Engineer: The target is a response regulator receiver from Sphingobium: MIVLVVEDEALVNMNVCDFLVDQEFTVFSARDAHEALSLMEELGDAVDLLFTDVNMPGELDGFDLVRLVHNRWPGVRMLITTGGREPSDLPPDLQKFGPMLPKPYRLEILGMMAAKMIVAD

The starting design is an 82-residue minibinder: QIPPEKAIYARVTEEDGIDVAVIRAPDYQFSQRLTEAKAERLRGAGFHEEQILDEESAELVAAALPPDVRRFLLSRYRRLLQ

Predicted structure:
């Protein structure tokens, strides 16, 4: 079971990845959307779950990442985290890509959602 | 020779009785839980400390990984040689 974690805050990224590897996932990590796409180009459909923050700075933001992965690898499941925004401030189409996990979130909730999403196959 | 700033590094860590292979490169990282036997084999090969991968050790580390992860690591290592 392969999870790709995309989070620009290093400590958050490390804590999420350490937690998920303890839950017996194979965990790849990326700090931005460009690194995430580079990994997706190599891993492709081997990735079971993309867990990504959409509130990432840069030319290629988290919304761009979600749309690109959905279009190019439609079998990859997505779990989307976001912070500091009202639900009405988010693109209405984000819910179509996967469930949302607003910040702050508990790691045990992330683990249960990840397991349900992959195991439900 | 692969410059250190482009190299792929690997180590085996233990936390709460769980052995994990951690592979680190400048633009990615992944972690893979290991069986005790695989972890001992890699530790005996020097991966109790973080080591730079070369051709021989890349194959050794890759052999401890699941097939899709093994292919990823070997593909990225070969890319460094080009």
């Amino acid at each position: 079971m392969i999870v790709l974690v995309v989070e620009d805050e290093a400590l958050v990224n490390m804590n999420v990845c350490d937690f998920l590897v303890d839950q017996e996932f194979t965990v790849f990590s990326a700090r931005d959307a460009h690194e995430a796409l580079s990994l997706m180009e190599e891993l492709g459909d081997a990735v079971d779950l993309l867990f990504t923050d959409v509130n990432m700075p840069g030319e290629l933001d988290g919304f761009d990442l979600v749309r690109l992965v959905h279009n190019r690898w439609p079998g990859v499941r997505m779990l989307i985290t976001t912070g500091g925004r009202e639900p009405s401030d988010l693109p209405p189409d984000l819910q179509k890509f996967g469930p949302m996990l607003p910040k702050p979130y508990r790691l045990e909730i992330l683990g249960m959602m990840a397991a349900k999403m992959i195991v439900a196959d | 020779q692969i410059p250190p700033e482009k190299a792929i590094y690997a180590r085996v860590t233990e936390e709460d009785g769980i052995d994990v292979a951690v592979i680190r490169a400048p633009d990615y990282q992944f972690s893979q839980r290991l069986t005790e036997a695989k972890a001992e084999r890699l530790r005996g090969a020097g991966f109790h400390e973080e080591q730079i991968l070369d051709e021989e050790s890349a194959e050794l580390v890759a052999a401890a990984l699941p097939p899709d992860v093994r292919r990823f690591l070997l593909s990225r290592y070969r890319r460094l040689l080009q």

How does it sit?

Analyst: Binder strand 3 pairs with a target strand, Gln29 and Ser31 making backbone hydrogen bonds to target Ser29 and Val27. Binder helix 3 covers the target's hydrophobic Phe28, Leu39 and Leu43 and reaches its Glu42. All structures and binding outcomes here are computed predictions, not measurements. Each trial is compared with the template, the best design so far.

Engineer: What does D27Y do? That loop aspartate only grazes target Glu35.

Analyst: It gives a predicted loss. Tyrosine grazes the same residue, so the contacts don't explain it.

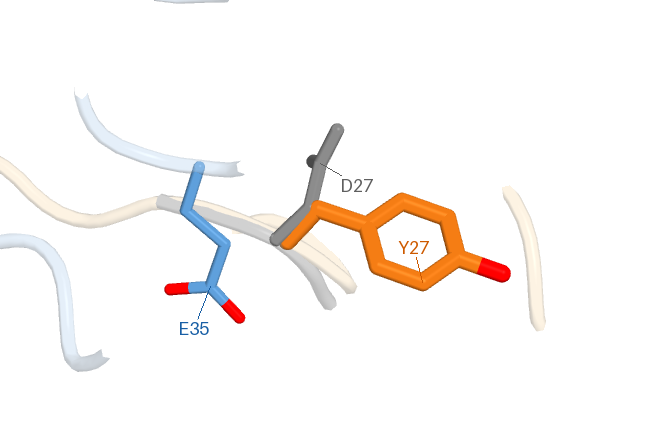
D27Y beside target Glu35, with the old side chain gray, the new one orange and target residues blue. Each close-up shows one of several predicted models, with close polar atoms joined by dashes; the discussion ignores those that don't recur across predictions.

Engineer: And S31N, where the backbone pairs with target Val27?

Analyst: It is predicted to bind far worse, with no reliable placement on the target. The paired strands may leave room for only a small side chain.

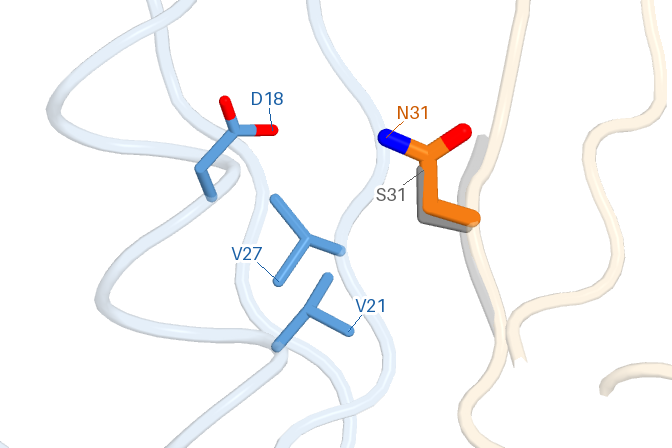
S31N with target Asp18, Val21 and Val27.

Engineer: What about Y28M, Q29T and R76N together? The old residues meet target Leu39, Ser29, and Ser38 with Glu42, respectively.

Analyst: A large predicted loss, leaving the pose uncertain. Strand and helix contacts change together, so no single substitution takes the blame.

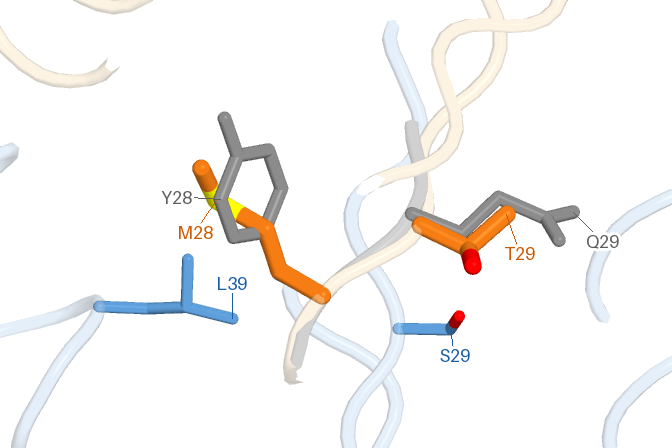
Q29T and Y28M overlaid on the template's pose, with target Ser29 and Leu39.

Engineer: Binder Glu15, on strand 1, has no steady target contact. How does E15R fare?

Analyst: It is predicted to bind far better and becomes the template. Arg15 forms a salt bridge with target Asp18, and binder Asp27 now rests against target Glu35. The benefit could come from the bridge or from removing a negative charge near target Asp18 and Asp22.

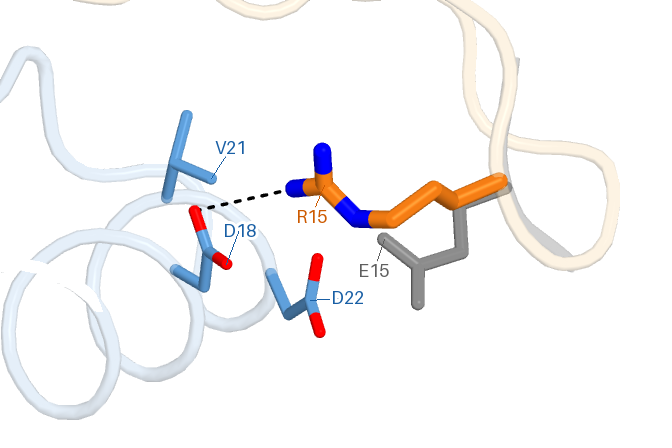
E15R with target Asp18, Val21 and Asp22.

Engineer: Take Y28Q, Q32L and F72Y. Binder Tyr28 touches target Leu39, Gln32 hydrogen-bonds to target Thr26, and Phe72 covers the hydrophobic patch.

Analyst: Together they are predicted to be harmful. Leu32 cannot make that hydrogen bond, Tyr72 loses target Leu39, and helix 3 loses hydrogen bonds to target Glu42 and the Ser38 backbone. Any of these might contribute.

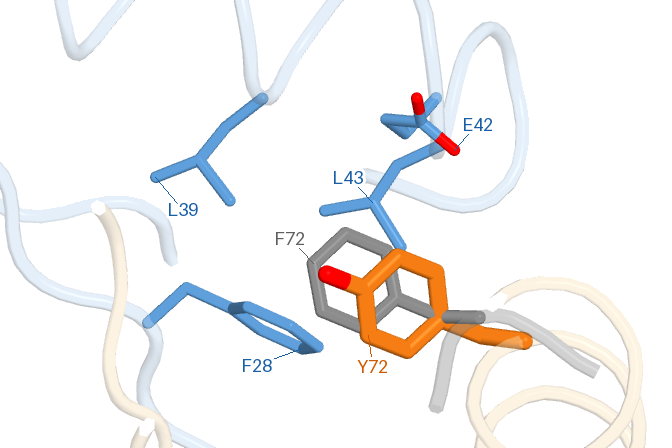
F72Y with target Phe28, Leu39, Glu42 and Leu43.

Engineer: And P3S, at a loop position without steady target contact?

Analyst: It is predicted to be harmless, and the template stays. Serine also lies off the interface, which probably explains it.

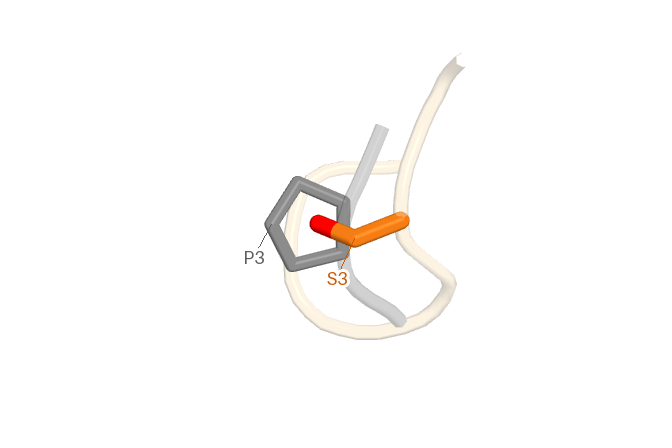
P3S, with no target residue close enough to draw.

Engineer: How about Y28I, Q32S and V69D? The originals touch target Leu39, Thr26, and Thr26 with Phe28, respectively.

Analyst: The predicted loss is large, and no clear pose emerges. Burying aspartate against target Phe28 could be costly, though this trial doesn't isolate that.

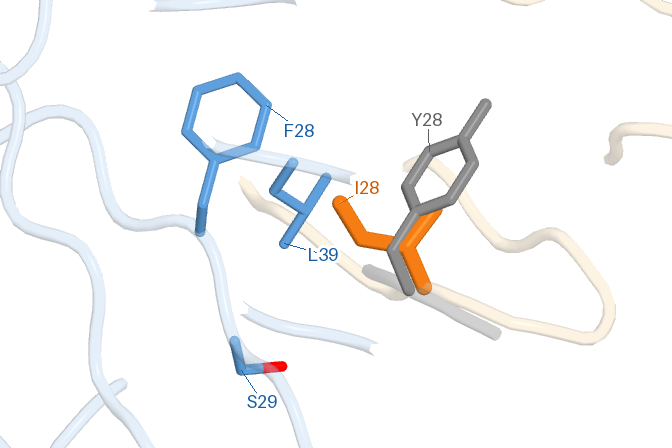
Y28I overlaid on the template's pose, with target Phe28, Ser29 and Leu39.

Engineer: R15P replaces the arginine bridging to target Asp18. What follows?

Analyst: The variant is predicted to bind far worse and cannot be placed reliably. Proline lacks a backbone amide hydrogen and may distort strand 1.

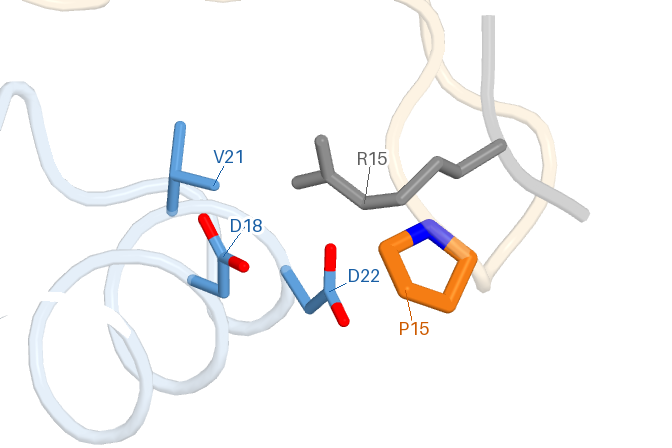
R15P overlaid on the template's pose, with target Asp18, Val21 and Asp22.

Engineer: How do Y28L, F72P and S75A fare? Binder Tyr28 touches target Leu39, Phe72 rests on target Phe28, Leu39, Glu42 and Leu43, and binder Ser75 hydrogen-bonds to that glutamate.

Analyst: They bring a large predicted loss, and the binder's position becomes unclear. Proline removes the aromatic ring and may kink helix 3, but the other substitutions could also contribute.

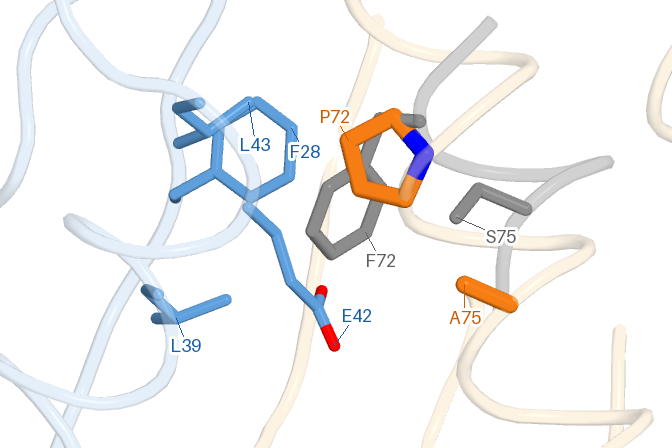
F72P and S75A with target Phe28, Leu39, Glu42 and Leu43.

Engineer: What of D27K, with the aspartate now against target Glu35?

Analyst: A predicted loss. Lysine hardly reaches that glutamate despite its opposite charge. Since tyrosine also loses here, aspartate may suit the loop's shape.

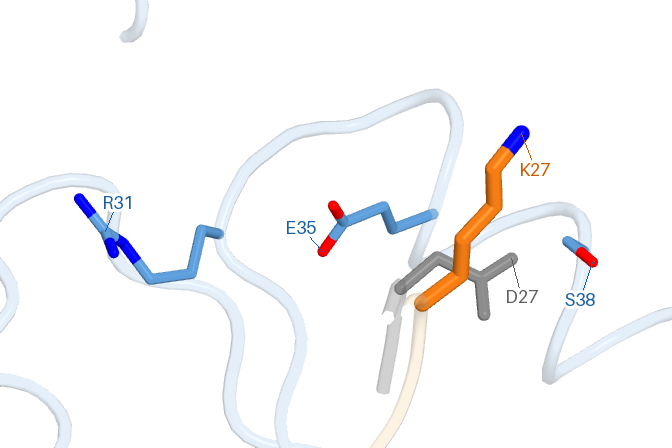
D27K with target Arg31, Glu35 and Ser38.

Engineer: Binder Phe30 lies against target Phe28. What does F30Y do?

Analyst: It is predicted to be very harmful. The ring keeps that contact, but binder Arg76 loses its hydrogen bonds to target Ser38, and binder Asp27 slips from target Glu35. Perhaps the hydroxyl fits poorly in this nonpolar spot and shifts the binder.

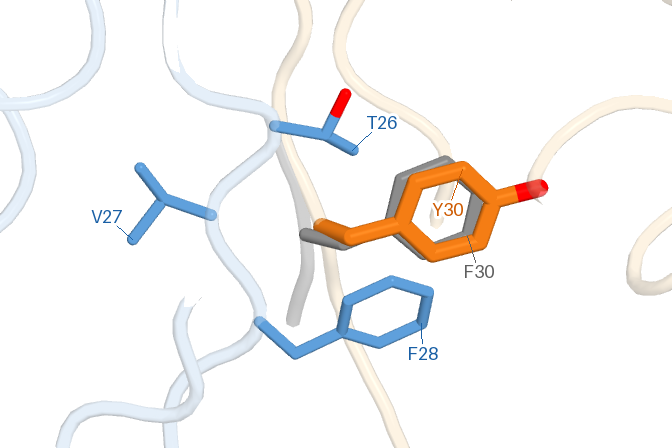
F30Y with target Thr26, Val27 and Phe28.

Engineer: And D68V, where the helix 3 aspartate touches target Ala46?

Analyst: A predicted gain, so Val68 joins Arg15 in the template. Valine only brushes target Ile2 and Ala46, so removing a charge beside these nonpolar residues may matter more than added packing.

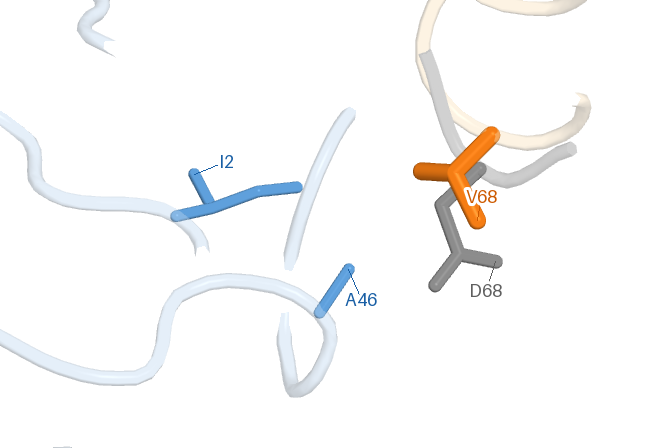
D68V with target Ile2 and Ala46.

Engineer: Consider P26E, S31N and P66I. Binder Pro26 makes a backbone hydrogen bond to target Arg31, Ser31 meets target Val21 and Val27, and Pro66 has no steady partner.

Analyst: The set is predicted to bind far worse, with no dependable pose. S31N does this alone on the starting design and may suffice here; the proline substitutions remain unresolved.

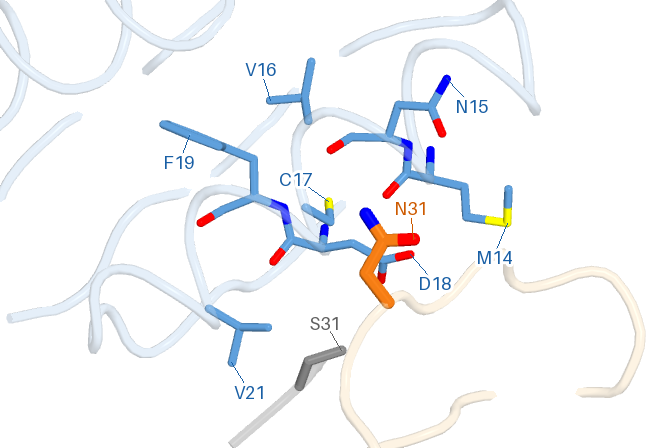
S31N overlaid on the template's pose, with target residues including Cys17, Asp18 and Val21.

Engineer: What about Q29Y, S31L and R76T? These positions supply the strand pairing and bonds to target Ser38 and Glu42.

Analyst: A large predicted loss, again without a settled pose. Leucine may crowd target Val21, and threonine lacks arginine's reach and charge, but the effects can't be separated.

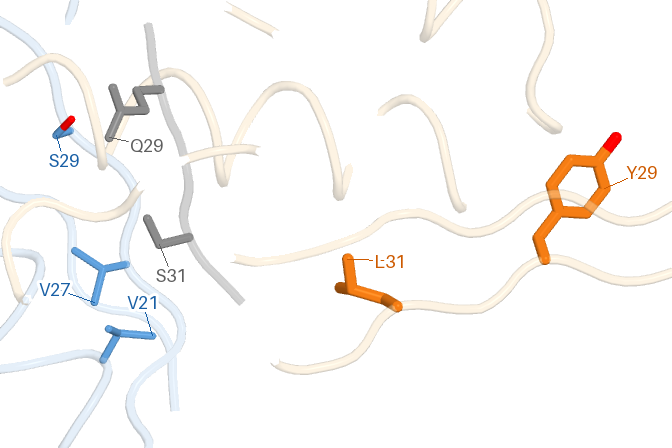
Q29Y and S31L overlaid on the template's pose, with target Val21, Val27 and Ser29.

Engineer: Binder Arg15 now bridges to target Asp18 and Asp22. How does R15G fare?

Analyst: It is predicted to bind about as well, and the template keeps arginine. Glycine makes no steady contact, so the bridges look dispensable. That suggests E15R helps mainly by removing glutamate, while proline harms the backbone.

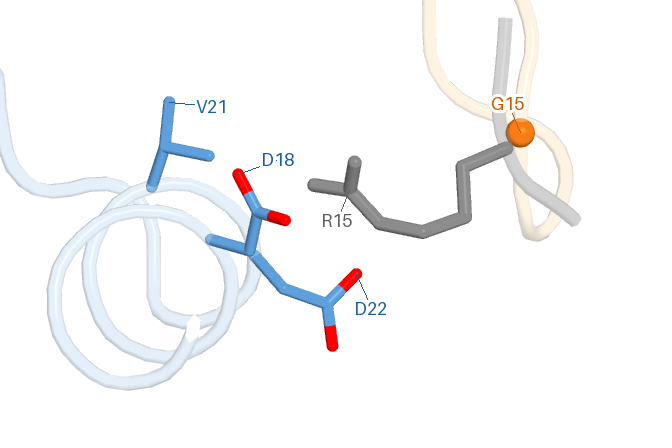
R15G with target Asp18, Val21 and Asp22.

Engineer: And S75R, where serine hydrogen-bonds to target Glu42?

Analyst: Predicted binding is essentially unchanged, so the template stands. A salt bridge replaces the hydrogen bond, perhaps adding little because binder Arg76 already pairs with that glutamate.

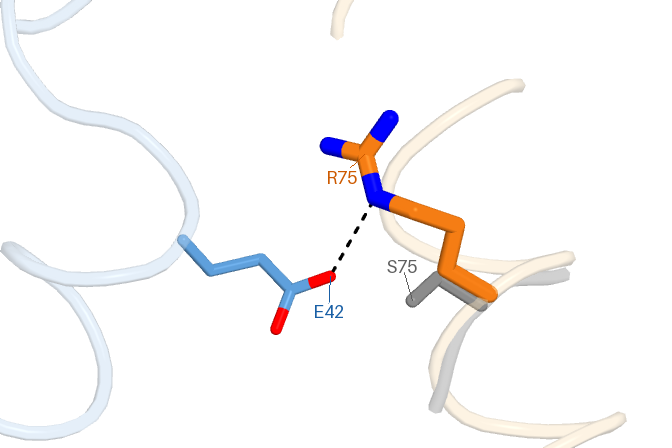
S75R with target Glu42.

Engineer: What do I18Y, S75G and R79N do? Binder Ile18 touches target Asp22, while Ser75 bonds to target Glu42 and Arg79 skims it.

Analyst: They are predicted to be harmless together, but aren't carried forward. Tyr18 gains a hydrogen bond to target Asp22, while Gly75 and Asn79 make no steady contact and binder Arg15 loses some of its own. These changes may cancel, or each matter little.

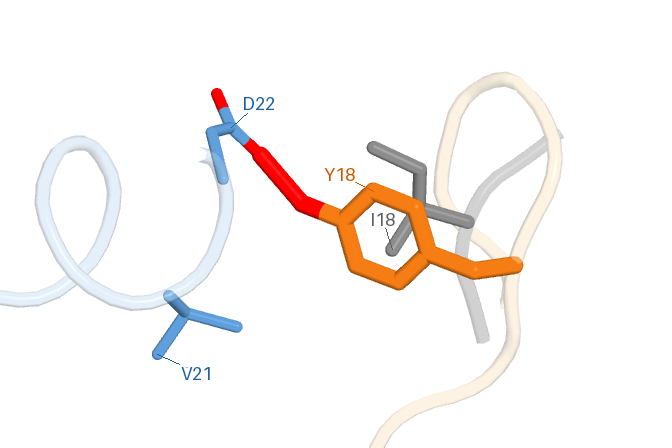
I18Y with target Val21 and Asp22.

Engineer: And F30I, S75R and R79N? The phenylalanine meets target Phe28, and the other two sit by target Glu42.

Analyst: This variant is predicted to bind better and becomes the template. Ile30 keeps the contact with target Phe28, Arg75 bridges to target Glu42, Asn79 has no steady partner, and binder Val68 settles against target Ile2. Since S75R alone is neutral, strand-favoring isoleucine is a plausible contributor, but no variant isolates it.

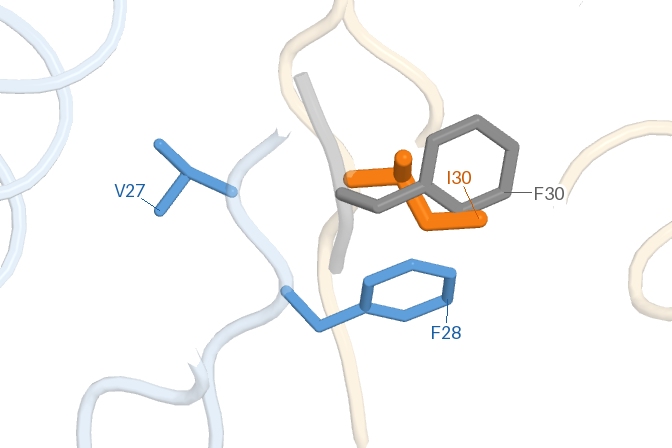
F30I with target Val27 and Phe28.

Engineer: Which design ranks best overall?

Analyst: The one carrying E15R, F30I, D68V, S75R and R79N, which is predicted to bind far better than the start, with a confidently modelled interface: QIPPEKAIYARVTERDGIDVAVIRAPDYQISQRLTEAKAERLRGAGFHEEQILDEESAELVAAALPPVVRRFLLRRYRNLLQ

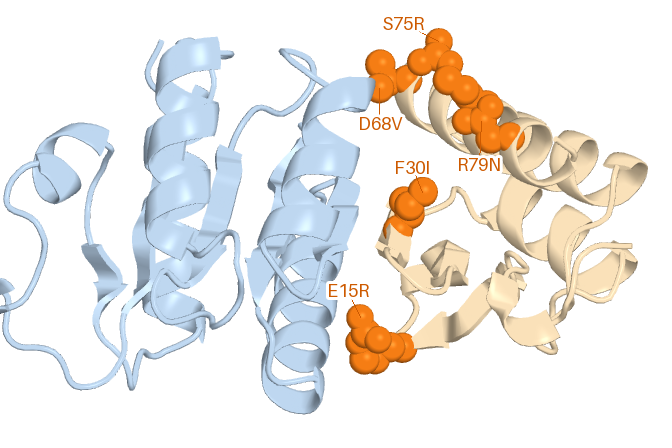
The final complex, target pale blue and binder pale orange, with side chains that differ from the start as orange spheres.

Engineer: So what does this target want from a binder?

Analyst: The predictions favor a strand paired with target Val27 and Ser29, with a small serine at binder position 31. Beside it, they favor hydrophobic cover for target Phe28, Leu39 and Leu43, supplied by binder Tyr28, Ile30, Val69 and Phe72, and a nonpolar residue at binder position 68. The best design also keeps Asp27 in its loop, Gln32 against target Thr26, and Arg76 reaching target Ser38 and Glu42, though binder Gln32 and Arg76 are only varied in combinations.

On the binder, the predictions disfavor glutamate or proline at 15, tyrosine or lysine at 27, tyrosine at 30 and larger side chains at 31. Charge at 69 and proline at 72 look risky too, on combined evidence only. Extra salt bridges at the rim appear to matter less than keeping acidic side chains away from the target's Asp18 and Asp22 and its nonpolar surface.